Scientist: The target is the serine-protein kinase RsbW from Actinomycetota: MATGEVRLEVPAAPEFLRISRIMAAGVASRVGFTLDEVEDLRIAIDEVCFSLVGARGRTGTISLRYLLEDHQLSVEGTGRFSDGLGNEPVVSALSNQILAAVVDECELSAGAEGPQFRLVKRHRSA

The starting nanobody, numbered sequentially along its chain, is: QVQLVESGGGSVQAGGSLRLSCAASGYINSIDAFAWFRQAPGKGDERVAVIATLIGLTNYADSVKGRFTISQDNAKNTVYLQMNSLKPEDTALYYCASMTQTGPGPMKYNWGQGTQVTVSS

The predicted pose of the binder on its target:
């Protein structure tokens, strides 16, 4: 199974965050994820990016790392913001429900540089 | 703590059906999703079905789509797995889990003991 890492840094604005979903789809397809598994990843990325930046975006960037591993894809994100609004991700009960249903692992945290997330989606090939 | 007790396992011929139950008790108010896992001989664990407790969103492993259905009865705090069109490859220990994303840290799992399913040719 191929392994690797793809990195992406985008402005923390809604029009640029869609690139993170496109990248996830491209990376997941290379490791053999099904269309439904790719859609699950896109949904999860939307939820965690929203928890970091909110509906209107923030001044700064999101750095993402897509980690291809044996039978799984991990996505890690860090916001680096200059707006002074703090480092706590904002997570709703609805988001918790969605995340628990569509990915295998998820963590949201306040990091030293900014709010962070980590996702894991496992793909079991036949 | 959450306690999960599975039932409904057994032996069945290929092509047959079984329905598994998972009764949840204890501190269940914070659970975001229930899942069914299976462990086949010589293989690692596989999460075969998930249901979000409040919104009813479901998710299935590709290997069981169209054959297995997860459902819940909130009044009874019970989760079901309807397994149709069973194949010998479905032979495994099936166990349920609860998943809590709410709160600090990573998603937390609580595990049941499991119920054996054996599918003969």
């Amino acid at each position: 199974m191929a392994t690797g890492e793809v990195r992406l840094e985008v402005p923390a604005a809604p029009e640029f965050l869609r690139i993170s979903r496109i990248m996830a789809a491209g990376v997941a397809s290379r490791v053999g994820f099904t269309l439904d598994e790719v859609e699950d990843l896109r949904i999860a990325i939307d939820e965690v990016c929203f928890s970091l930046v909110g509906a209107r975006g923030r001044t700064g960037t999101i750095s993402l790392r897509y980690l291809l591993e044996d039978h799984q894809l991990s996505v890690e994100g860090t916001g680096r913001f200059s707006d002074g609004l703090g480092n706590e991700p904002v997570v709703s009960a609805l988001s918790n429900q969605i995340l628990a249903a569509v990915v295998d692992e998820c963590e949201l945290s306040a990091g030293a540089e900014g709010p962070q997330f980590r996702l894991v989606k496992r793909h079991r090939s036949a | 703590q959450v306690q999960l007790v599975e039932s409904g396992g057994g032996s069945v011929q290929a092509g047959g059906s079984l329905r598994l139950s998972c009764a949840a008790s204890g501190y269940i108010n914070s659970i975001d999703a229930f899942a069914w896992f299976r462990q086949a001989p010589g293989k690692g664990d596989e999460r075969v079905a998930v249901i979000a407790t409040l919104i009813g969103l479901t998710n299935y492993a590709d290997s069981v789509k169209g054959r297995f259905t997860i459902s819940q009865d909130n009044a009874k705090n019970t989760v079901y797995l309807q397994m149709n069109s069973l194949k010998p490859e479905d032979t495994a220990l099936y166990y349920c889990a609860s998943m809590t994303q709410t709160g600090p840290g990573p998603m937390k799992y609580n595990w049941g003991q499991g119920t054996q399913v054996t599918v003969s040719s």

Colleague: The structures and binding effects here are a model's presumably reasonable guesses, and none has been measured.

Scientist: What does Asp32His+Ile55Tyr+Leu57Tyr do to the starting template?

Colleague: It is predicted to be strongly deleterious. In the template, Asp32 in CDR1 lies against target Asn96, while Ile55 and Leu57 in CDR2 cover target Leu94, Gln97 and Ala101. The variant has no reliable docked position. Rings may be too bulky against this helix, but the mutations can't be judged separately.

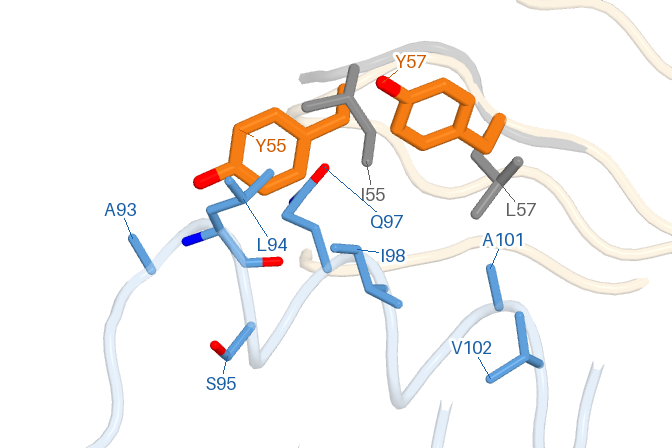
Ile55Tyr and Leu57Tyr, overlaid on the template's pose near target Leu94, Gln97 and Ala101, with old side chains gray, new ones orange and target residues blue. Each close-up shows one of several predicted models, with close polar atoms joined by dashes; the text counts only contacts that most of the models share.

Scientist: What about Thr102Gly in CDR3?

Colleague: The predicted effect is positive, and this becomes the template. Threonine only grazes target Asn96, and so does glycine, so the contacts don't explain the gain. Perhaps removing a branched side chain lets the loop bend more comfortably.

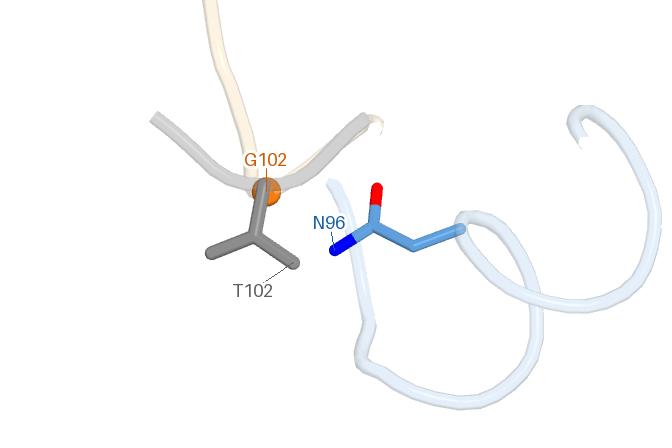
Thr102Gly beside target Asn96.

Scientist: And Asp32Asn+Met107Trp?

Colleague: Predicted affinity is much lower, with no dependable binding mode. In the template, Asp32 hydrogen-bonds to target Gln97. Met107 in CDR3 rests on target Ala100, Asp104 and Glu105, and pairs its backbone with target Cys106. A rigid indole might not fit where flexible methionine does, though either mutation could contribute.

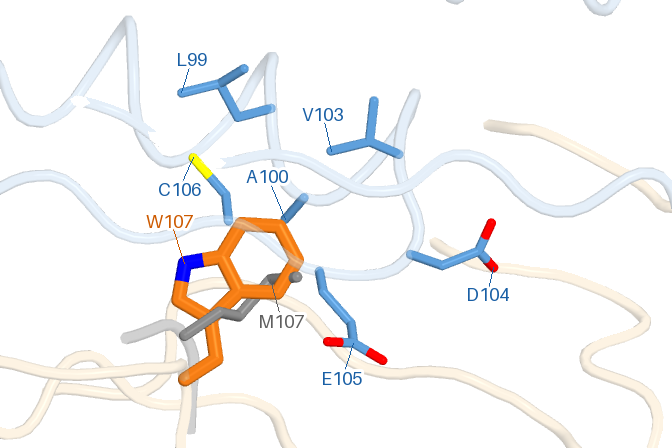
Met107Trp among target Leu99, Ala100, Asp104, Glu105 and Cys106.

Scientist: How does Gly105Glu fare?

Colleague: It is predicted to destabilize the complex severely. Gly105 in CDR3 forms a main-chain hydrogen bond with Leu108 on a target strand, and the variant can't be placed with confidence. That close approach may need glycine's small size or backbone freedom. Repulsion from target Glu107 could add to the cost.

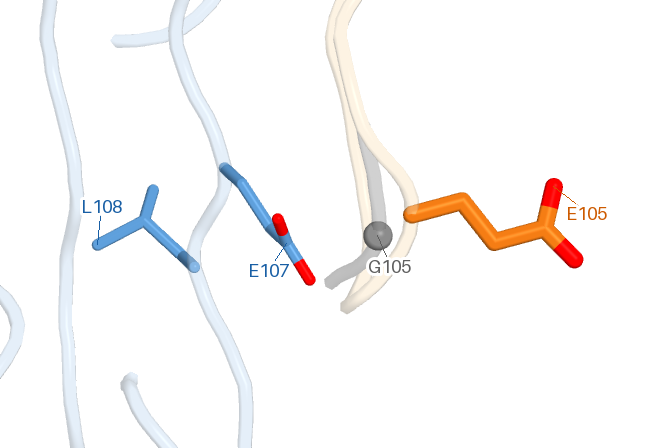
Gly105Glu next to target Glu107 and Leu108.

Scientist: What happens with Asp32Asn alone?

Colleague: The predicted effect is negative. Asparagine keeps the contact with target Asn96 and the backbone hydrogen bond to target Gln97, but loses aspartate's side-chain bond to Gln97, plausibly because an amide is a weaker acceptor than a carboxylate. New hydrogen bonds from binder Asn59 to target Ala101 and binder Gln101 to target Asn96 don't compensate. The complex still docks, which suggests that Trp107 contributed heavily to the earlier, larger drop.

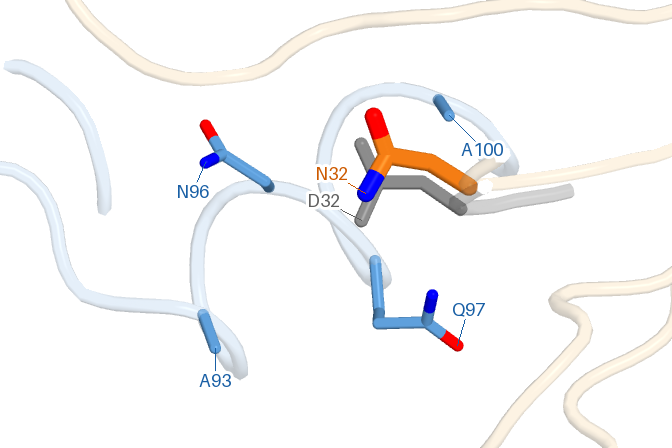
Asp32Asn near target Asn96 and Gln97.

Scientist: What is the outcome for Ile55Leu+Leu57Val?

Colleague: Predicted affinity is lower. Leu55 retains isoleucine's contacts with target Leu94 and Gln97, but the shorter Val57 no longer reaches target Ala101. Binder Arg47 and Asn59 gain hydrogen bonds to the target backbone, while binder Asp32 loses its side-chain bond to Gln97 and binder Asp62 comes close to the like-charged target Glu37. Lost reach at 57 is one possible cause among several.

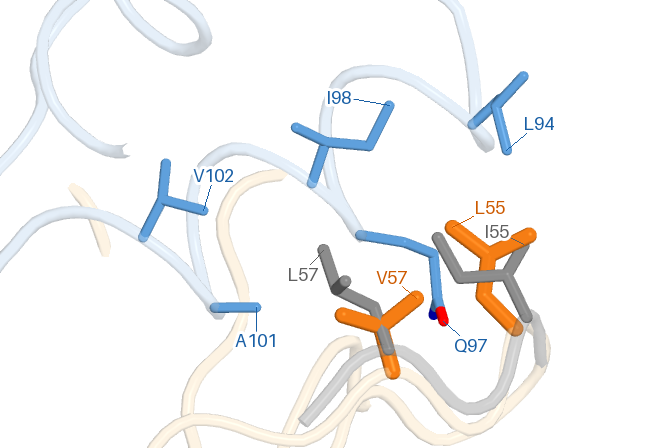
Ile55Leu and Leu57Val facing target Leu94, Gln97 and Ala101.

Scientist: Take Asp32Trp+Gly102Leu+Tyr109Asp.

Colleague: That combination is predicted to be highly deleterious, and no convincing complex emerges. It replaces the aspartate that bonds to target Gln97 and puts bulk back at binder position 102. It also removes Tyr109 of CDR3, which hydrogen-bonds to the backbone of target Asp104, and introduces a negative charge near that acidic residue. Any of these could matter.

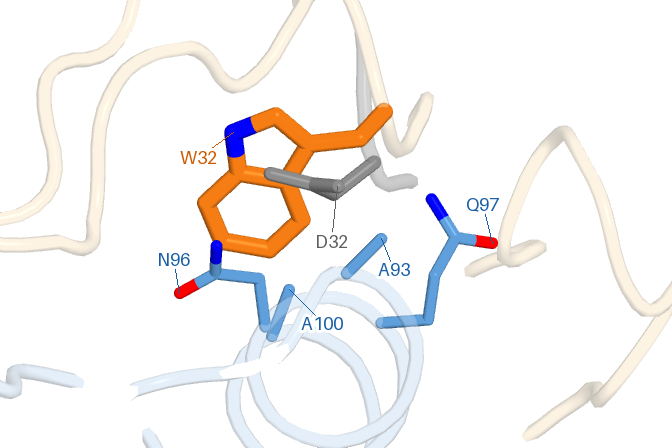
Asp32Trp beside target Asn96, Gln97 and Ala100.

Scientist: What about Ile55Gly+Pro106Gly?

Colleague: The predicted effect is strongly negative, and the docking becomes uncertain. Ile55 had covered target Leu94 and Gln97, and Pro106 in CDR3 had leaned on target Glu107. The glycines remove that packing surface and probably loosen both loops, making them costlier to order on binding.

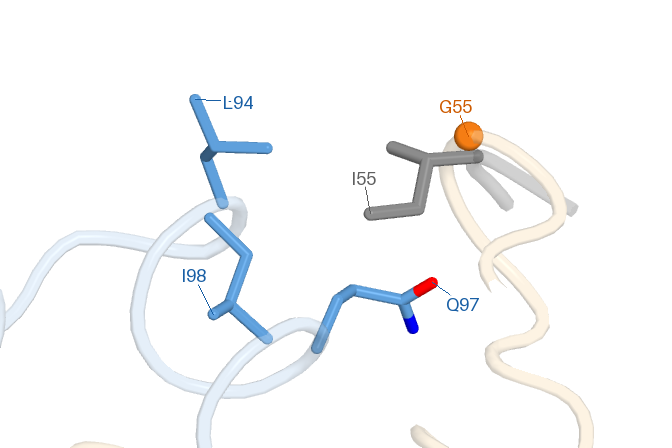
Ile55Gly, overlaid on the template's pose near target Leu94, Gln97 and Ile98.

Scientist: And Asn59Tyr+Gly102Arg+Pro106Arg?

Colleague: These are predicted to destabilize the complex greatly, leaving no trustworthy pose. In the template, Asn59 in CDR2 hydrogen-bonds to target Asp40. Arginine might seem a natural partner for target Glu107, but placing it at 102 and 106 also removes a glycine and a proline that probably shape CDR3. Each mutation's share is unknown.

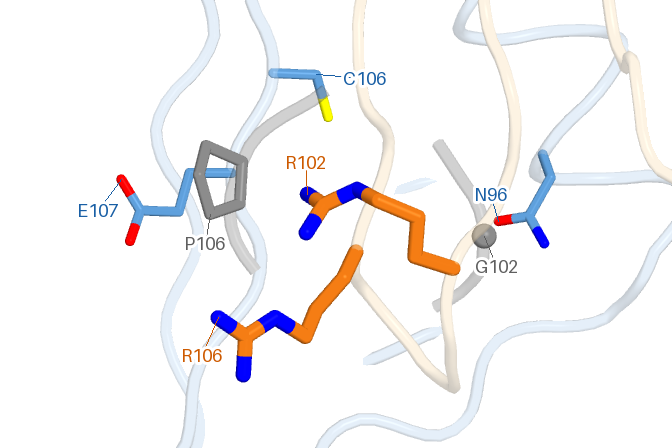
Pro106Arg and Gly102Arg, overlaid on the template's pose near target Asn96, Cys106 and Glu107.

Scientist: How does Leu57Lys+Pro104Val compare with the template?

Colleague: Predicted affinity is higher, so both mutations are carried forward. Lys57 contacts target Val102 where leucine contacted Ala101, presumably using its long aliphatic stem. In CDR3, Pro104 only brushed target Glu88 and Leu108, whereas Val104 settles against Glu88. Binder Gly103 also gains a backbone hydrogen bond to target Asn96. Releasing proline's constraint may seat the loop better, though neither mutation is seen alone.

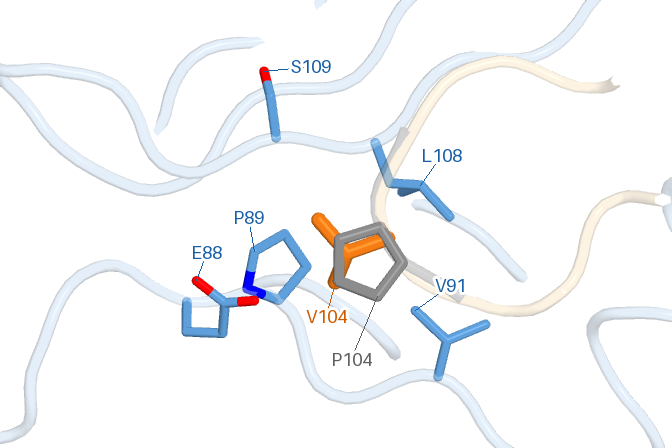
Pro104Val near target Glu88, Pro89 and Leu108.

Scientist: What does Ala52Gln+Leu54Ser+Ile55Leu do?

Colleague: It is predicted to be very deleterious, with no well-defined placement on the target. All three CDR2 positions normally fit around target Gln97, and the backbones of 54 and 55 hydrogen-bond to it. Leu55 kept its contacts in an earlier variant, so crowding by Gln52 or lost packing at Ser54 seems the likelier cause.

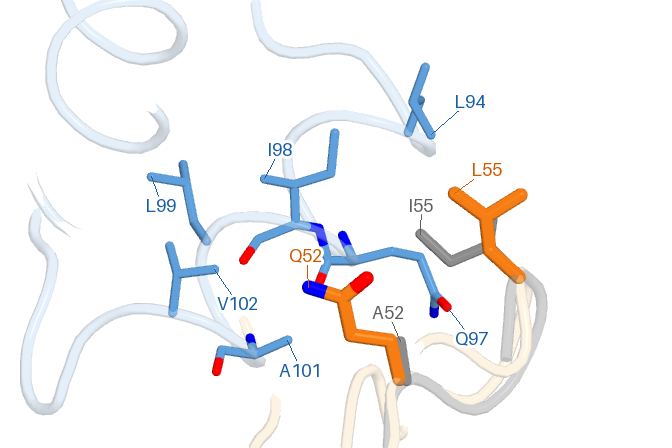
Ile55Leu and Ala52Gln, overlaid on the template's pose near target Leu94, Gln97 and Ala101.

Scientist: What about Ile28Thr+Asn59Arg+Met99Ile?

Colleague: This variant is predicted to stabilize the complex and becomes the template. Arg59 turns the hydrogen bond with target Asp40 into a salt bridge and lies along that residue. Ile99 in CDR3 sits firmly on target Ala100, which methionine hardly reached. Binder Met107 shifts from Ala100 toward target Cys106, and framework Arg47 loses its bond to the backbone of target Val103. Position 28 in CDR1 makes no lasting contact either way, so charge pairing and hydrophobic fit are the likelier contributors.

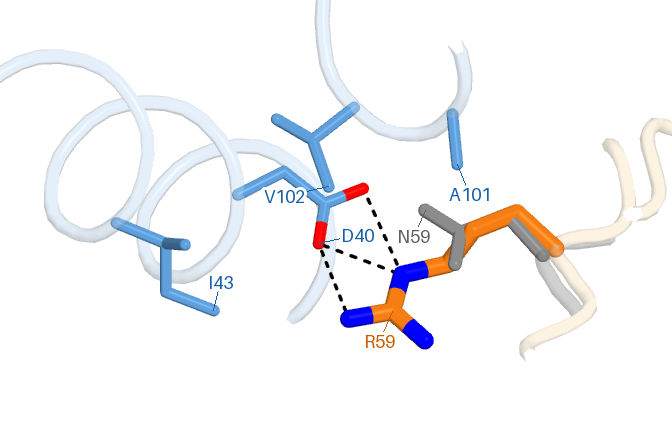
Asn59Arg with target Asp40, Ile43, Ala101 and Val102.

Scientist: And Ala33Phe+Thr53Tyr+Tyr109Leu?

Colleague: Predicted affinity is far lower, and the model finds no reliable arrangement. Ala33 in CDR1 had sat against target Ala100, and Thr53 in CDR2 had bonded to target Gln97 through both backbone and side chain. Aromatic rings could crowd those sites, while Leu109 lacks a hydroxyl to bond with the backbone of target Asp104.

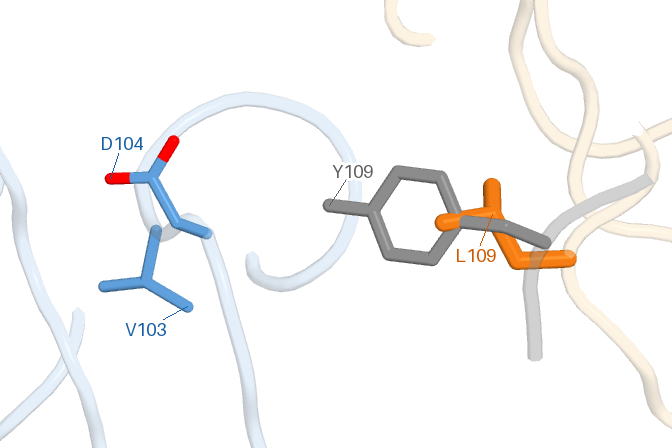
Tyr109Leu, overlaid on the template's pose beside target Val103 and Asp104.

Scientist: How does Arg59Tyr+Gly102Thr turn out?

Colleague: The predicted effect is sharply negative. Tyr59 lies on target Ala101 and Val102, giving up the salt bridge to target Asp40, and Thr102 drifts off target Asn96. Binder Ile55 loses its hold on target Gln97, and framework Gly44 its bond to target Arg124, although binder Asp32, Arg47 and Gln101 gain contacts. Threonine already compared poorly with glycine at 102, so both mutations may cost something.

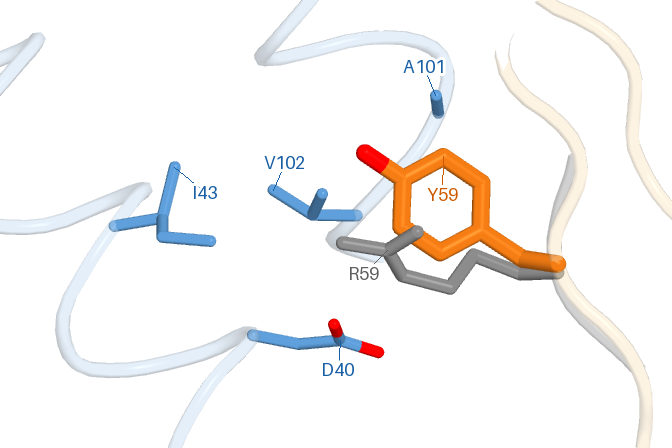
Arg59Tyr near target Asp40, Ala101 and Val102.

Scientist: What about Leu54Asn+Met107His?

Colleague: The pair is predicted to destabilize the complex substantially, although the local contacts hardly show why. Asn54 keeps leucine's interactions with target Gln97. His107 keeps methionine's with target Leu99, Glu105 and Cys106, and adds a hydrogen bond to the Leu99 backbone. Elsewhere, binder Gly44 lets go of target Arg124, and binder Val104 of target Pro89. Burying polar groups in place of hydrophobic ones may cost more than the new bond repays.

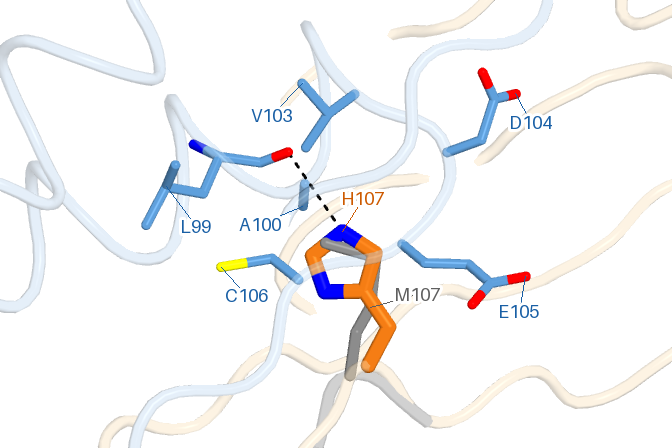
Met107His among target Leu99, Glu105 and Cys106.

Scientist: And Ile99Leu+Gly105Leu?

Colleague: That is predicted to be strongly deleterious. Leu99 in the binder still covers target Ala100, but Leu105 loses glycine's main-chain bond to target Leu108 and only skims the strand. Binder Val104 leaves target Glu88, Met107 moves from target Glu105 to Ala100, and Gly44 releases target Arg124, while Arg47 gains bonds to the target backbone. Since glutamate alone at 105 also fared poorly, losing the glycine is the likelier cause.

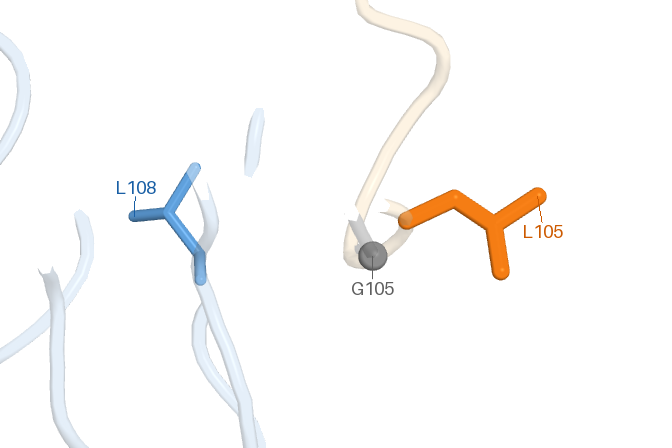
Gly105Leu beside target Leu108.

Scientist: Which design is best overall?

Colleague: The one carrying Ile28Thr+Leu57Lys+Asn59Arg+Met99Ile+Thr102Gly+Pro104Val. Its predicted affinity is much higher than the starting nanobody's, and its interface is modelled with confidence: QVQLVESGGGSVQAGGSLRLSCAASGYTNSIDAFAWFRQAPGKGDERVAVIATLIGKTRYADSVKGRFTISQDNAKNTVYLQMNSLKPEDTALYYCASITQGGVGPMKYNWGQGTQVTVSS

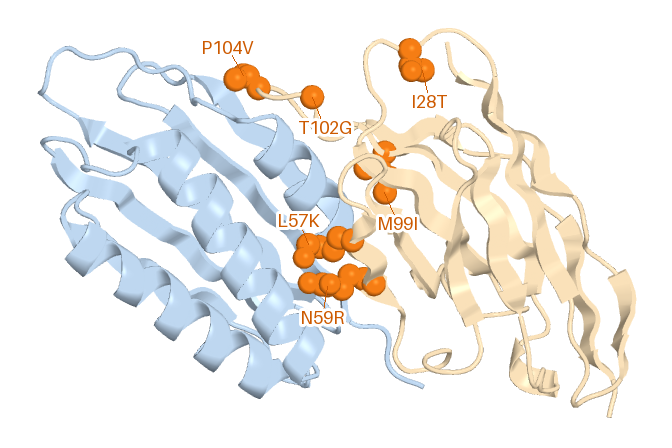
The whole final complex, with the target pale blue, the binder pale orange and side chains that differ from the start as orange spheres.

Scientist: So what does this target want from a binder?

Colleague: The predictions favor a close fit along the target helix from Leu94 to Val102. Target Gln97 is the hub, hydrogen-bonded by binder Asp32 and Thr53 and by the backbones of Leu54 and Ile55. Small or aliphatic side chains suit this surface: binder Ala33 and Ile99 on target Ala100, Val50 on Ala101, Ala52 on Gln97 and Ile55 on Leu94.

Along the target strand, they favor a CDR3 that pairs backbones, through binder Gly105 with target Leu108 and binder Met107 with target Cys106. Gly102, Val104 and Pro106 appear to support that loop, with Tyr109 bonding to the backbone of target Asp104. At the edge, opposite charges meet: binder Arg59 with target Asp40, Lys65 with Asp36, and Glu46 with Arg124. The long Lys57 is compatible too, though it holds no steady contact in the final model.

The predictions argue against a side chain at binder position 105, a bulkier residue at 102, or replacing Asp32. More tentatively, since these came in combinations, they disfavor new aromatic rings against the helix, polar replacements for Leu54 or Met107, and stripping Ile55 or Pro106 down to glycine.